The target was the LexA repressor DNA-binding domain-containing protein of Mycobacterium virus Wildcat.

Target sequence: MSAKSSVDMLSEARHTDILVFIEKYWASNGFAPSVRDITKGVGLNSPATTKHHLDKLKALGRITFTPGIARSVRVTL

Starting nanobody, numbered sequentially like the target: QVQLVESGGGLVQPGGSLRLSCVDSRSIFIGSIKNWYRQAPGKERELVAALYIVGVADYADSVKGRFTISRDNAKNTVYLQMRDLKPEDTAVYYCNLQPLGTGRTTPWGQGTQVTVSS

Structure prediction before any mutation:
């Protein structure tokens, strides 16, 4: 049995929402969403919170992006 | 060139089950959103289920809890497991792939007929 906490489970759900949003946005538009697009799309309060999640997802190998370059986020295959 | 091949349809009674398969050996399979659509006579084609690359699924409200989309990347196959089938599920079912960054889906195949009738 995993020792996951309630906080870990909420964080994973938030990360899943972000990954799905990135896929949907890219598939529909032909280009990646901005940090602001993701913030609105998943209902986060600020771009800073979104950036924190994106940094964690990159560290986990779930996405790539180029720091400082807008719309560079991609879901890892 | 190999195209999407849907299979697994048939005639079933209400409450029955079927599993549809869709095979596409093209290199774009893994990097695409996998979709199942259906089209009943006289109606527009509608999205039934989508399977995102990250493994999350979305479903039309009319099939939630009854249908499950899944994949086997090693076999380039996406499945639609249909349970508790109803007469309103009668349609031709189609799959397609949506590669990221194109804004387009793959051309339609011939589809597979599902008929739910007592």
């Amino acid at each position: 049995m995993s020792a996951k906490s309630s906080v870990d489970m909420l964080s994973e759900a938030r990360h899943t929402d972000i990954l799905v949003f990135i896929e949907k946005y890219w598939a529909s538009n032909g280009f990646a969403p901005s940090v602001r697009d993701i913030t609105k799309g998943v209902g986060l309060n600020s771009p800073a919170t979104t950036k924190h999640h994106l940094d964690k997802l990159k560290a986990l190998g779930r996405i790539t992006f180029t720091p400082g370059i807008a719309r560079s986020v991609r879901v890892t295959l | 060139q190999v195209q999407l091949v849907e299979s697994g349809g048939g005639l079933v009674q209400p409450g029955g089950s079927l599993r549809l398969s869709c095979v596409d050996s093209r290199s774009i399979f893994i990097g695409s959103i996998k979709n199942w659509y259906r089209q009943a006579p006289g109606k527009e084609r509608e999205l039934v289920a989508a399977l995102y690359i990250v493994g999350v699924a979305d479903y039309a409200d009319s099939v939630k809890g009854r249908f499950t989309i899944s994949r086997d990347n090693a076999k380039n196959t996406v499945y639609l497991q249909m349970r508790d089938l109803k007469p309103e599920d009668t349609a031709v079912y189609y799959c397609n792939l949506q590669p990221l960054g194109t804004g387009r889906t793959t051309p339609w195949g011939q589809g597979t007929q599902v008929t739910v009738s007592s």

All structures and changes in binding described here were predicted by computation, and none was measured.

The first candidate carried Asp58Ser in the binder's CDR2, where the aspartate formed a salt bridge with the target's Lys24. When this mutation was introduced into the starting design, predicted binding held steady. Serine found no lasting partner, while the binder's Gly103 gained a backbone hydrogen bond to the target's Ala27. The salt bridge may have been worth little, or the new bond may have offset its loss. The starting design remained the template, the best design so far, on which the next candidate was built.

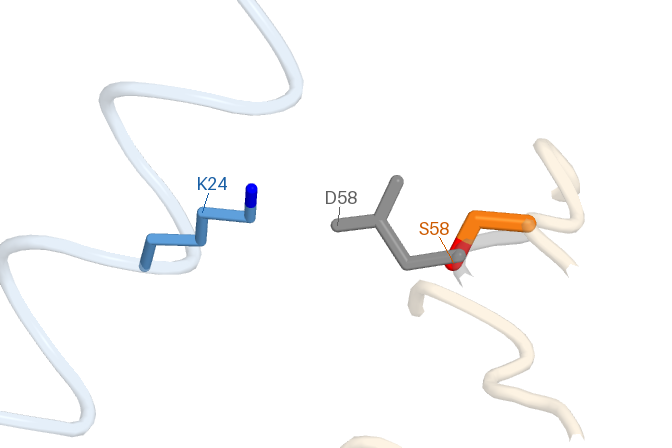
Asp58Ser beside the target's Lys24, with the old side chain in gray, the new one in orange and target residues in blue. Dashes in these pictures mark polar contacts in a single prediction; the text goes by what most predictions agree on, which may be fewer bonds.

Ile53Tyr changed a CDR2 residue that lay against the target's Glu23 and Leu77 and hydrogen-bonded to Glu23 through its backbone. Its predicted effect on binding was an improvement. Tyrosine kept the backbone bond and rested on Val75 and Leu77, while the binder's Leu100 traded the target's Trp26 for Leu77. The broad ring probably covered this hydrophobic loop better than isoleucine had. This candidate became the template.

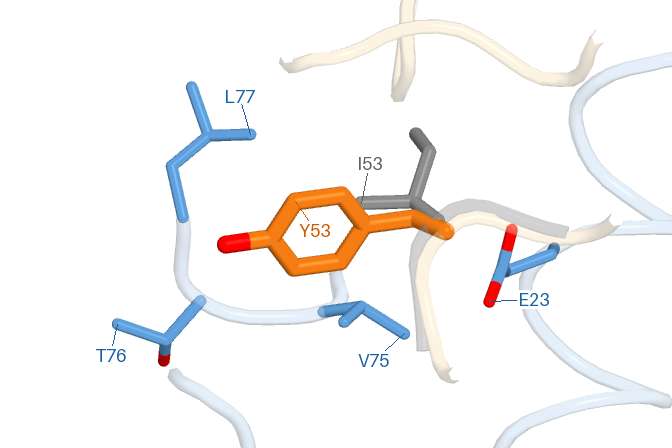
Ile53Tyr with the target's Glu23, Val75, Thr76 and Leu77.

Next, Tyr52Phe was paired with Leu100Met. In CDR2, Tyr52 sat on the target's helical Val20, Glu23 and Lys24, while in CDR3, Leu100 met Glu23, Val75 and Leu77. With both mutations, the complex was predicted to be far less stable. No reliable binding mode emerged, so there were no contacts to explain why two conservative changes cost so much. The template was kept.

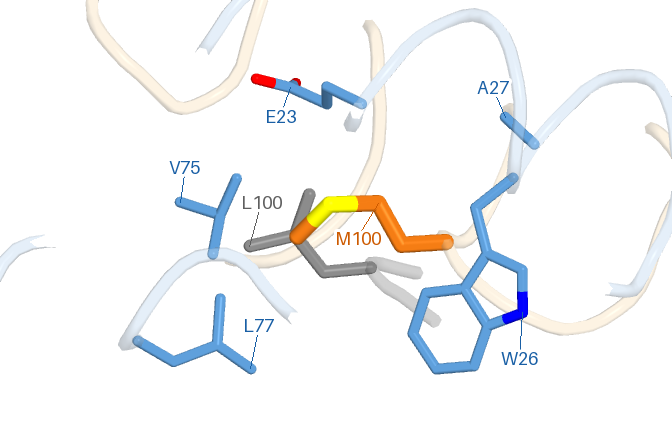
Leu100Met with the target's Glu23, Trp26, Ala27, Val75 and Leu77.

The binder was then altered by Tyr53Lys and Val54Ala. Both original residues made backbone hydrogen bonds to the target's Glu23, with Tyr53 also covering Val75 and Leu77, and Val54 touching Leu19. The modelled grip was greatly loosened, and the pair was dropped. The binder could not be placed with confidence. Adding a charge and shrinking a side chain plausibly stripped hydrophobic cover from the target, though their shares could not be separated.

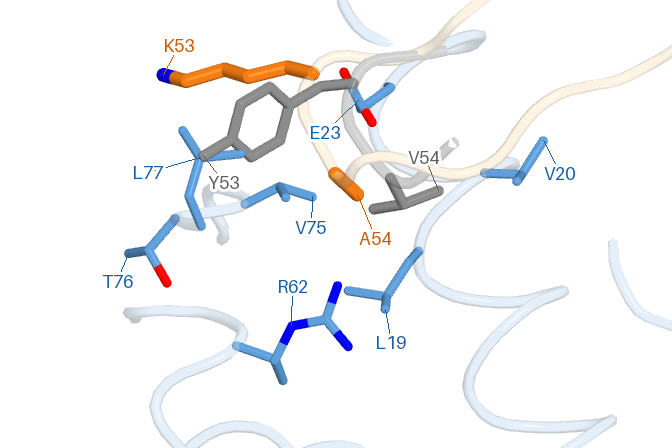
Tyr53Lys and Val54Ala near the target's Leu19, Glu23, Val75 and Leu77.

Leu100Met was tried alone, replacing the leucine that contacted the target's Glu23, Val75 and Leu77. Introduced into this template, it impaired predicted binding and was set aside. Methionine kept Glu23 and Val75 but reached Trp26 instead of Leu77. The flexible, unbranched chain may have settled less well against the loop here. The decline was smaller than when Tyr52Phe had accompanied it.

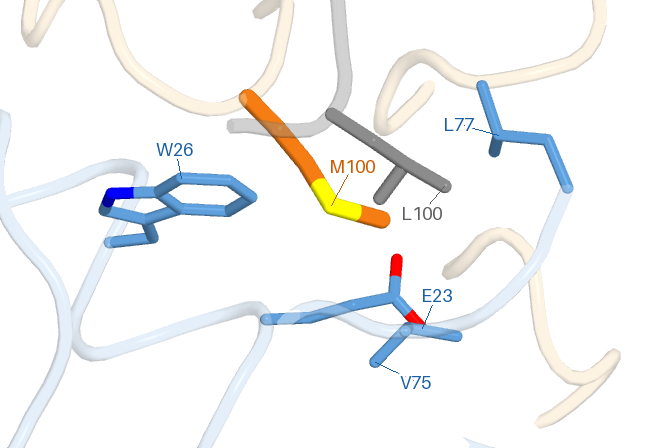
Leu100Met with the target's Glu23, Trp26, Val75 and Leu77.

Another candidate combined Tyr52Phe with Gly101His. Tyr52 lay along the target's Val20, Glu23 and Lys24, and Gly101, in CDR3, made a backbone hydrogen bond to Arg74. When these mutations entered the template, predicted binding improved greatly. Phenylalanine retained the tyrosine's partners. Histidine nestled against Trp26, Arg74 and Val75 and hydrogen-bonded to the Val75 backbone. A ring able both to fill space and to form hydrogen bonds seemed well suited to this site, although this candidate alone could not divide the credit. Both mutations were carried into the new template.

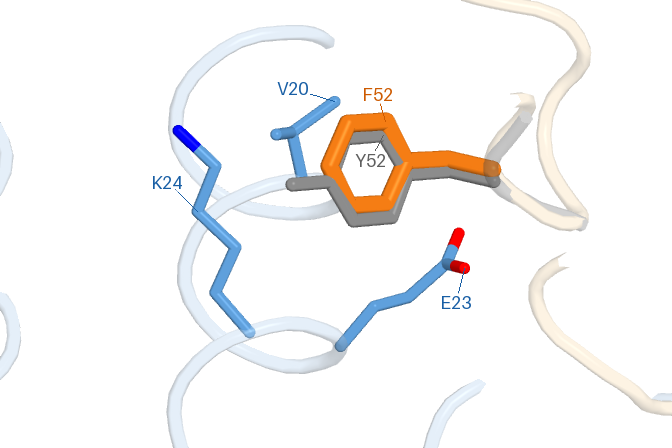
Tyr52Phe with the target's Val20, Glu23 and Lys24.

Phe52Leu and Leu100Met followed. Phe52 covered the target's Val20, Glu23 and Lys24, and Leu100 now touched Glu23 and Leu77. Judged against the template, the computed effect was a large reduction in binding, and neither mutation was kept. Leu52 had the same partners as before and Met100 added Val75, but the binder's Val54 lost the target's Leu19. Leucine may have supported CDR2 on the helix less well than a flat ring, though methionine could also have contributed.

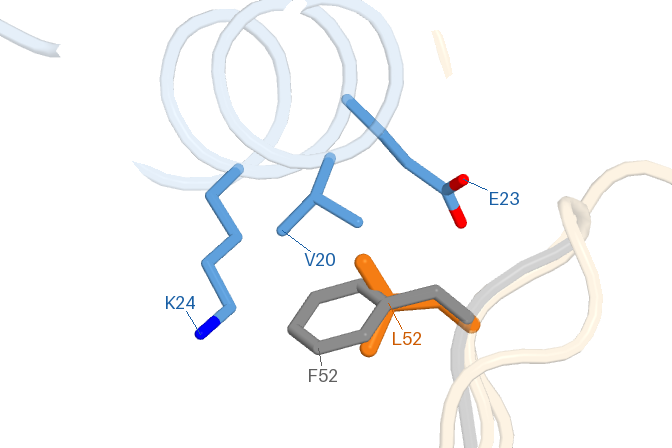
Phe52Leu with the target's Val20, Glu23 and Lys24.

Leu100Ile rearranged the branching of the side chain that met the target's Glu23 and Leu77. With this mutation, the complex was expected to be about as stable as before. Isoleucine added Val75, and the binder's Gln98 came against Ala27. His101 lost its packing with Trp26 and Val75, but gained Leu77 and a backbone hydrogen bond to Trp26. These gains and losses apparently balanced, and the template stayed as it was.

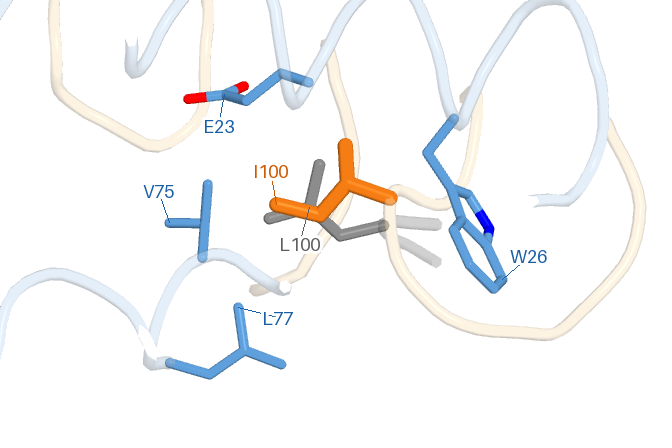
Leu100Ile with the target's Glu23, Trp26, Val75 and Leu77.

The binder next received Phe52Thr and Leu100Tyr, affecting the ring over the target's Val20, Glu23 and Lys24 and the leucine beside Glu23 and Leu77. Its predicted hold on the target became much weaker, and the pair was discarded. The modelling gave no trustworthy arrangement of the complex. Threonine may have been too small to cover the helix, tyrosine too bulky for the leucine's space, or both.

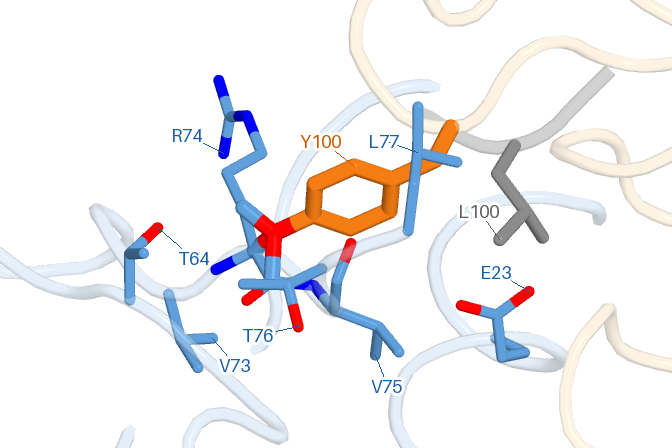
Leu100Tyr near the target's Glu23, Arg74, Val75 and Leu77.

Leu100Met was then joined by Gly103Ala, also in CDR3. Leu100 contacted the target's Glu23 and Leu77, whereas Gly103 only grazed Trp26, Ala27 and Gly30. Together, the mutations had essentially no effect on predicted binding and were not adopted. Methionine added Val75, alanine brushed the glycine's neighbours and Asn29, and the binder's Gln98 gained contact with Ala27 and a hydrogen bond to its backbone. Either this template tolerated methionine better than the earlier one, or alanine offset its cost.

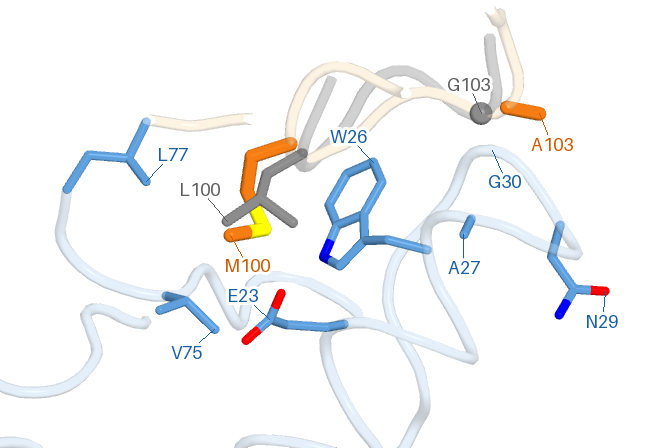
Leu100Met and Gly103Ala near the target's Glu23, Trp26, Ala27, Asn29, Val75 and Leu77.

Gly31Met and Val54Tyr enlarged two binder residues. Gly31, in CDR1, lay just within reach of the target's Leu77, while Val54 touched Leu19 and made a backbone hydrogen bond to Glu23. When both were introduced, modelled binding declined sharply, so the template was retained. The binder's placement became uncertain. Tyrosine might have crowded the helix, or losing glycine might have strained CDR1, but no contacts were available to decide.

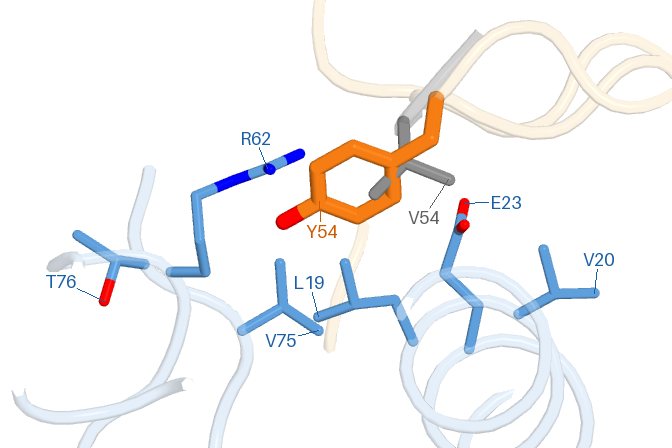
Val54Tyr near the target's Leu19, Val20, Glu23, Arg62 and Val75.

Ile33Lys replaced a CDR1 residue that leaned on the target's Glu23. Its predicted effect was a reduction in binding, and it was not kept. Despite their opposite charges, lysine made only a faint contact with Glu23 and formed no salt bridge. Elsewhere, the binder's Val54 gained Val20 and Gln98 engaged Ala27, without making up the loss. The compact, hydrophobic isoleucine probably fitted this spot better, perhaps also supporting the neighbouring binder loops.

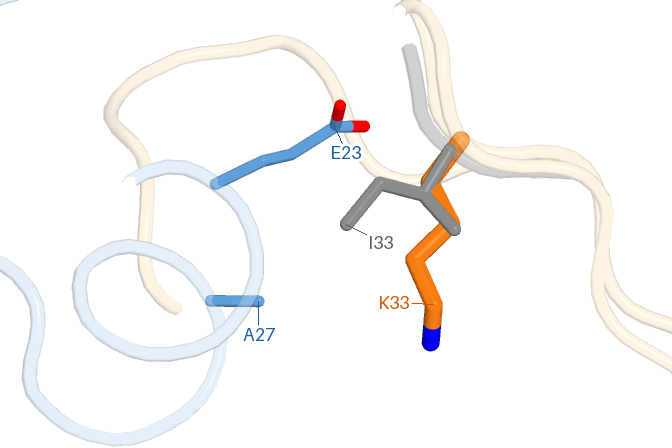
Ile33Lys with the target's Glu23 and Ala27.

Val54Met lengthened the binder side chain beside the target's Leu19, at a position whose backbone bonded to Glu23. The resulting complex was predicted to be much less stable, and valine stayed. Methionine reached both Leu19 and Val20, and the binder's Gln98 engaged Ala27, but the backbone hydrogen bond from position 54 was gone. The longer chain likely displaced this part of CDR2, a cost that extra hydrophobic contact did not repay.

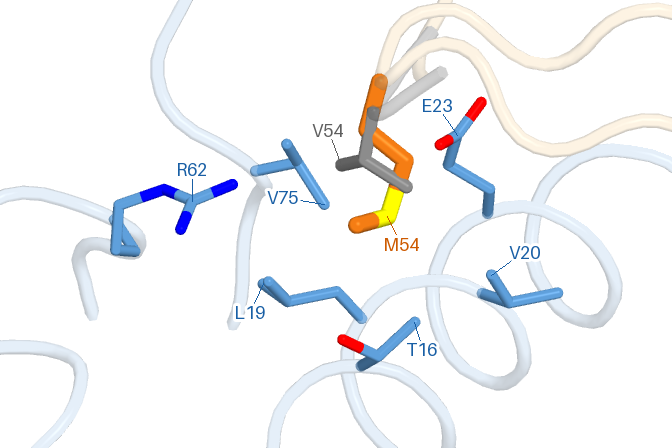
Val54Met near the target's Thr16, Leu19, Val20 and Glu23.

The binder was altered by Ile33Pro, again at the residue resting on the target's Glu23. Its computed grip was severely loosened, and the mutation was rejected. No dependable docked structure was obtained. Proline restricts the backbone and lacks an amide hydrogen, so it may have distorted the end of CDR1 as well as removing the isoleucine's packing.

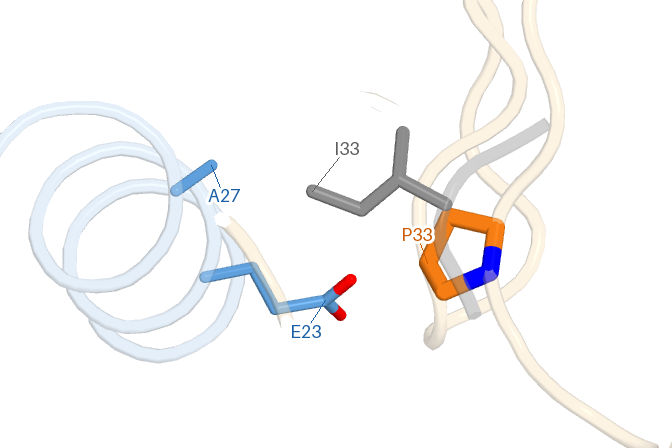
Ile33Pro laid onto the template's pose, with the target's Glu23 and Ala27.

Ile33Ser came together with Phe52His. Both original residues contacted the target's Glu23, and Phe52 also covered Val20 and Lys24. Introduced into this binder, the pair strongly impaired predicted binding, and the template was unchanged. The way the chains met was left unresolved. Both replacements were smaller and more polar, suggesting a need for nonpolar bulk here, although neither could be blamed individually.

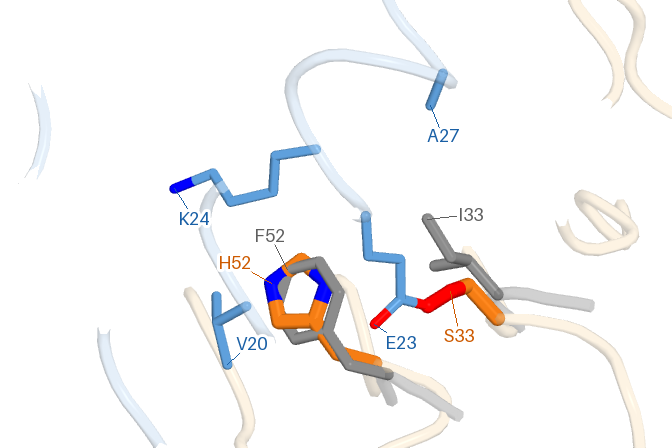
Phe52His and Ile33Ser with the target's Val20, Glu23, Lys24 and Ala27.

His101Gly was combined with Gly103Thr. His101 lay against the target's Trp26, Arg74 and Val75 and bonded to the Val75 backbone, while Gly103 skimmed Trp26, Ala27 and Gly30. When the template took both mutations, predicted binding fell steeply, and the candidate was dropped. Gly101 only brushed Trp26 and Arg74, and Thr103 lightly touched the stretch from Trp26 to Gly30. The binder's Gln98 engaged Ala27, but the missing histidine ring and its hydrogen bond probably mattered more.

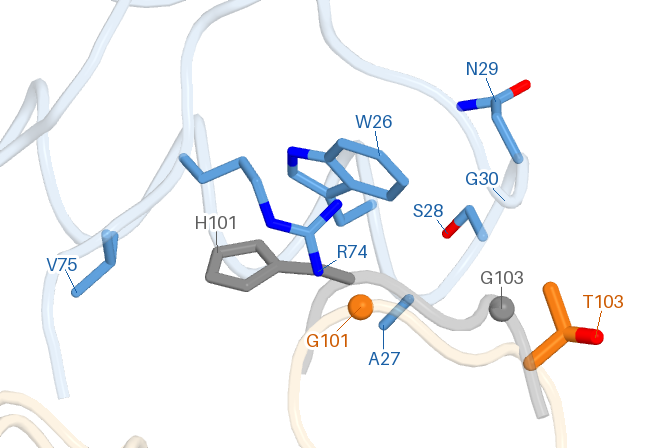
His101Gly and Gly103Thr near the target's Trp26, Ala27, Asn29, Arg74 and Val75.

Gly103Thr was also tried alone, replacing the glycine that hovered near the target's Trp26, Ala27 and Gly30. Judged against the template, its predicted effect was an improvement, and it was adopted. Threonine settled against Asn29, probably extending the interface to the end of the helix. The binder's Ile33 lost contact with Glu23, and Gln98 engaged Ala27, as it had in several weaker candidates too. Since this candidate differed from the preceding one only at position 101, the comparison showed that His101 was worth a great deal in the predictions.

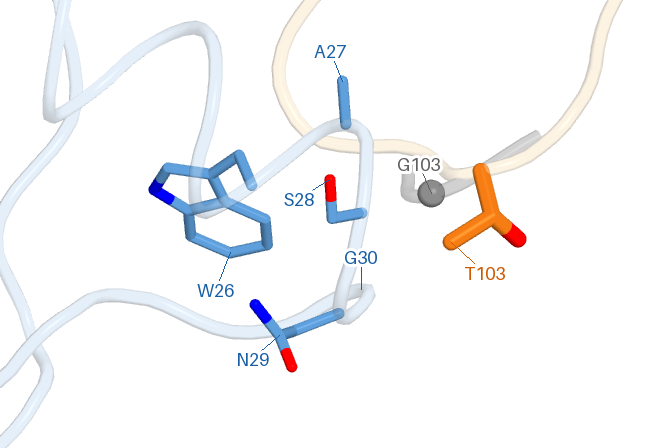
Gly103Thr with the target's Trp26, Ala27, Ser28, Asn29 and Gly30.

This was the best design overall, carrying Tyr52Phe, Ile53Tyr, Gly101His and Gly103Thr. It had a confidently modelled interface and was predicted to bind far better than the starting nanobody.

Final sequence: QVQLVESGGGLVQPGGSLRLSCVDSRSIFIGSIKNWYRQAPGKERELVAALFYVGVADYADSVKGRFTISRDNAKNTVYLQMRDLKPEDTAVYYCNLQPLHTTRTTPWGQGTQVTVSS

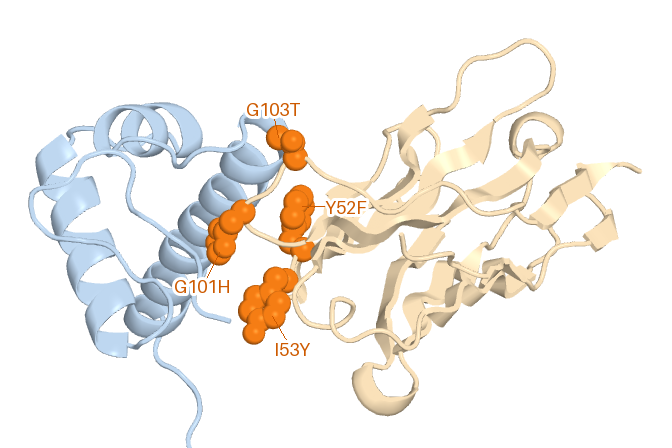
The whole final complex, with the target in pale blue, the binder in pale orange and the side chains that differ from the start as orange spheres.

The predictions favored a binder that covered both the target's helix around Glu23 and the loop from Arg74 to Leu77. In CDR2, this meant an aromatic ring at position 52 over Val20, Glu23 and Lys24, though phenylalanine was never shown to beat tyrosine on its own. It also meant tyrosine at 53 over Val75 and Leu77, and a compact valine at 54 beside Leu19, with the backbones of both bonded to Glu23. The binder's Val56 contacted Val20 but was never varied, and the salt bridge from its Asp58 to Lys24 appeared dispensable in the starting design.

In CDR3, the predictions favored histidine at 101, lodged among the target's Trp26, Arg74 and Val75 and hydrogen-bonded to the loop. Position 100 suited a branched aliphatic residue, leucine or isoleucine, and threonine at 103 added contact with Asn29. The binder's Gln98 met Ala27, although that contact alone did not signal a better design.

The predictions argued against lysine or proline in place of the binder's Ile33, methionine at 54 and a return to glycine at 101, while methionine at 100 never showed a benefit. On the weaker evidence of paired mutations, they also disfavored leucine, threonine or histidine at 52, lysine at 53, alanine or tyrosine at 54, tyrosine at 100, methionine at 31 and serine at 33.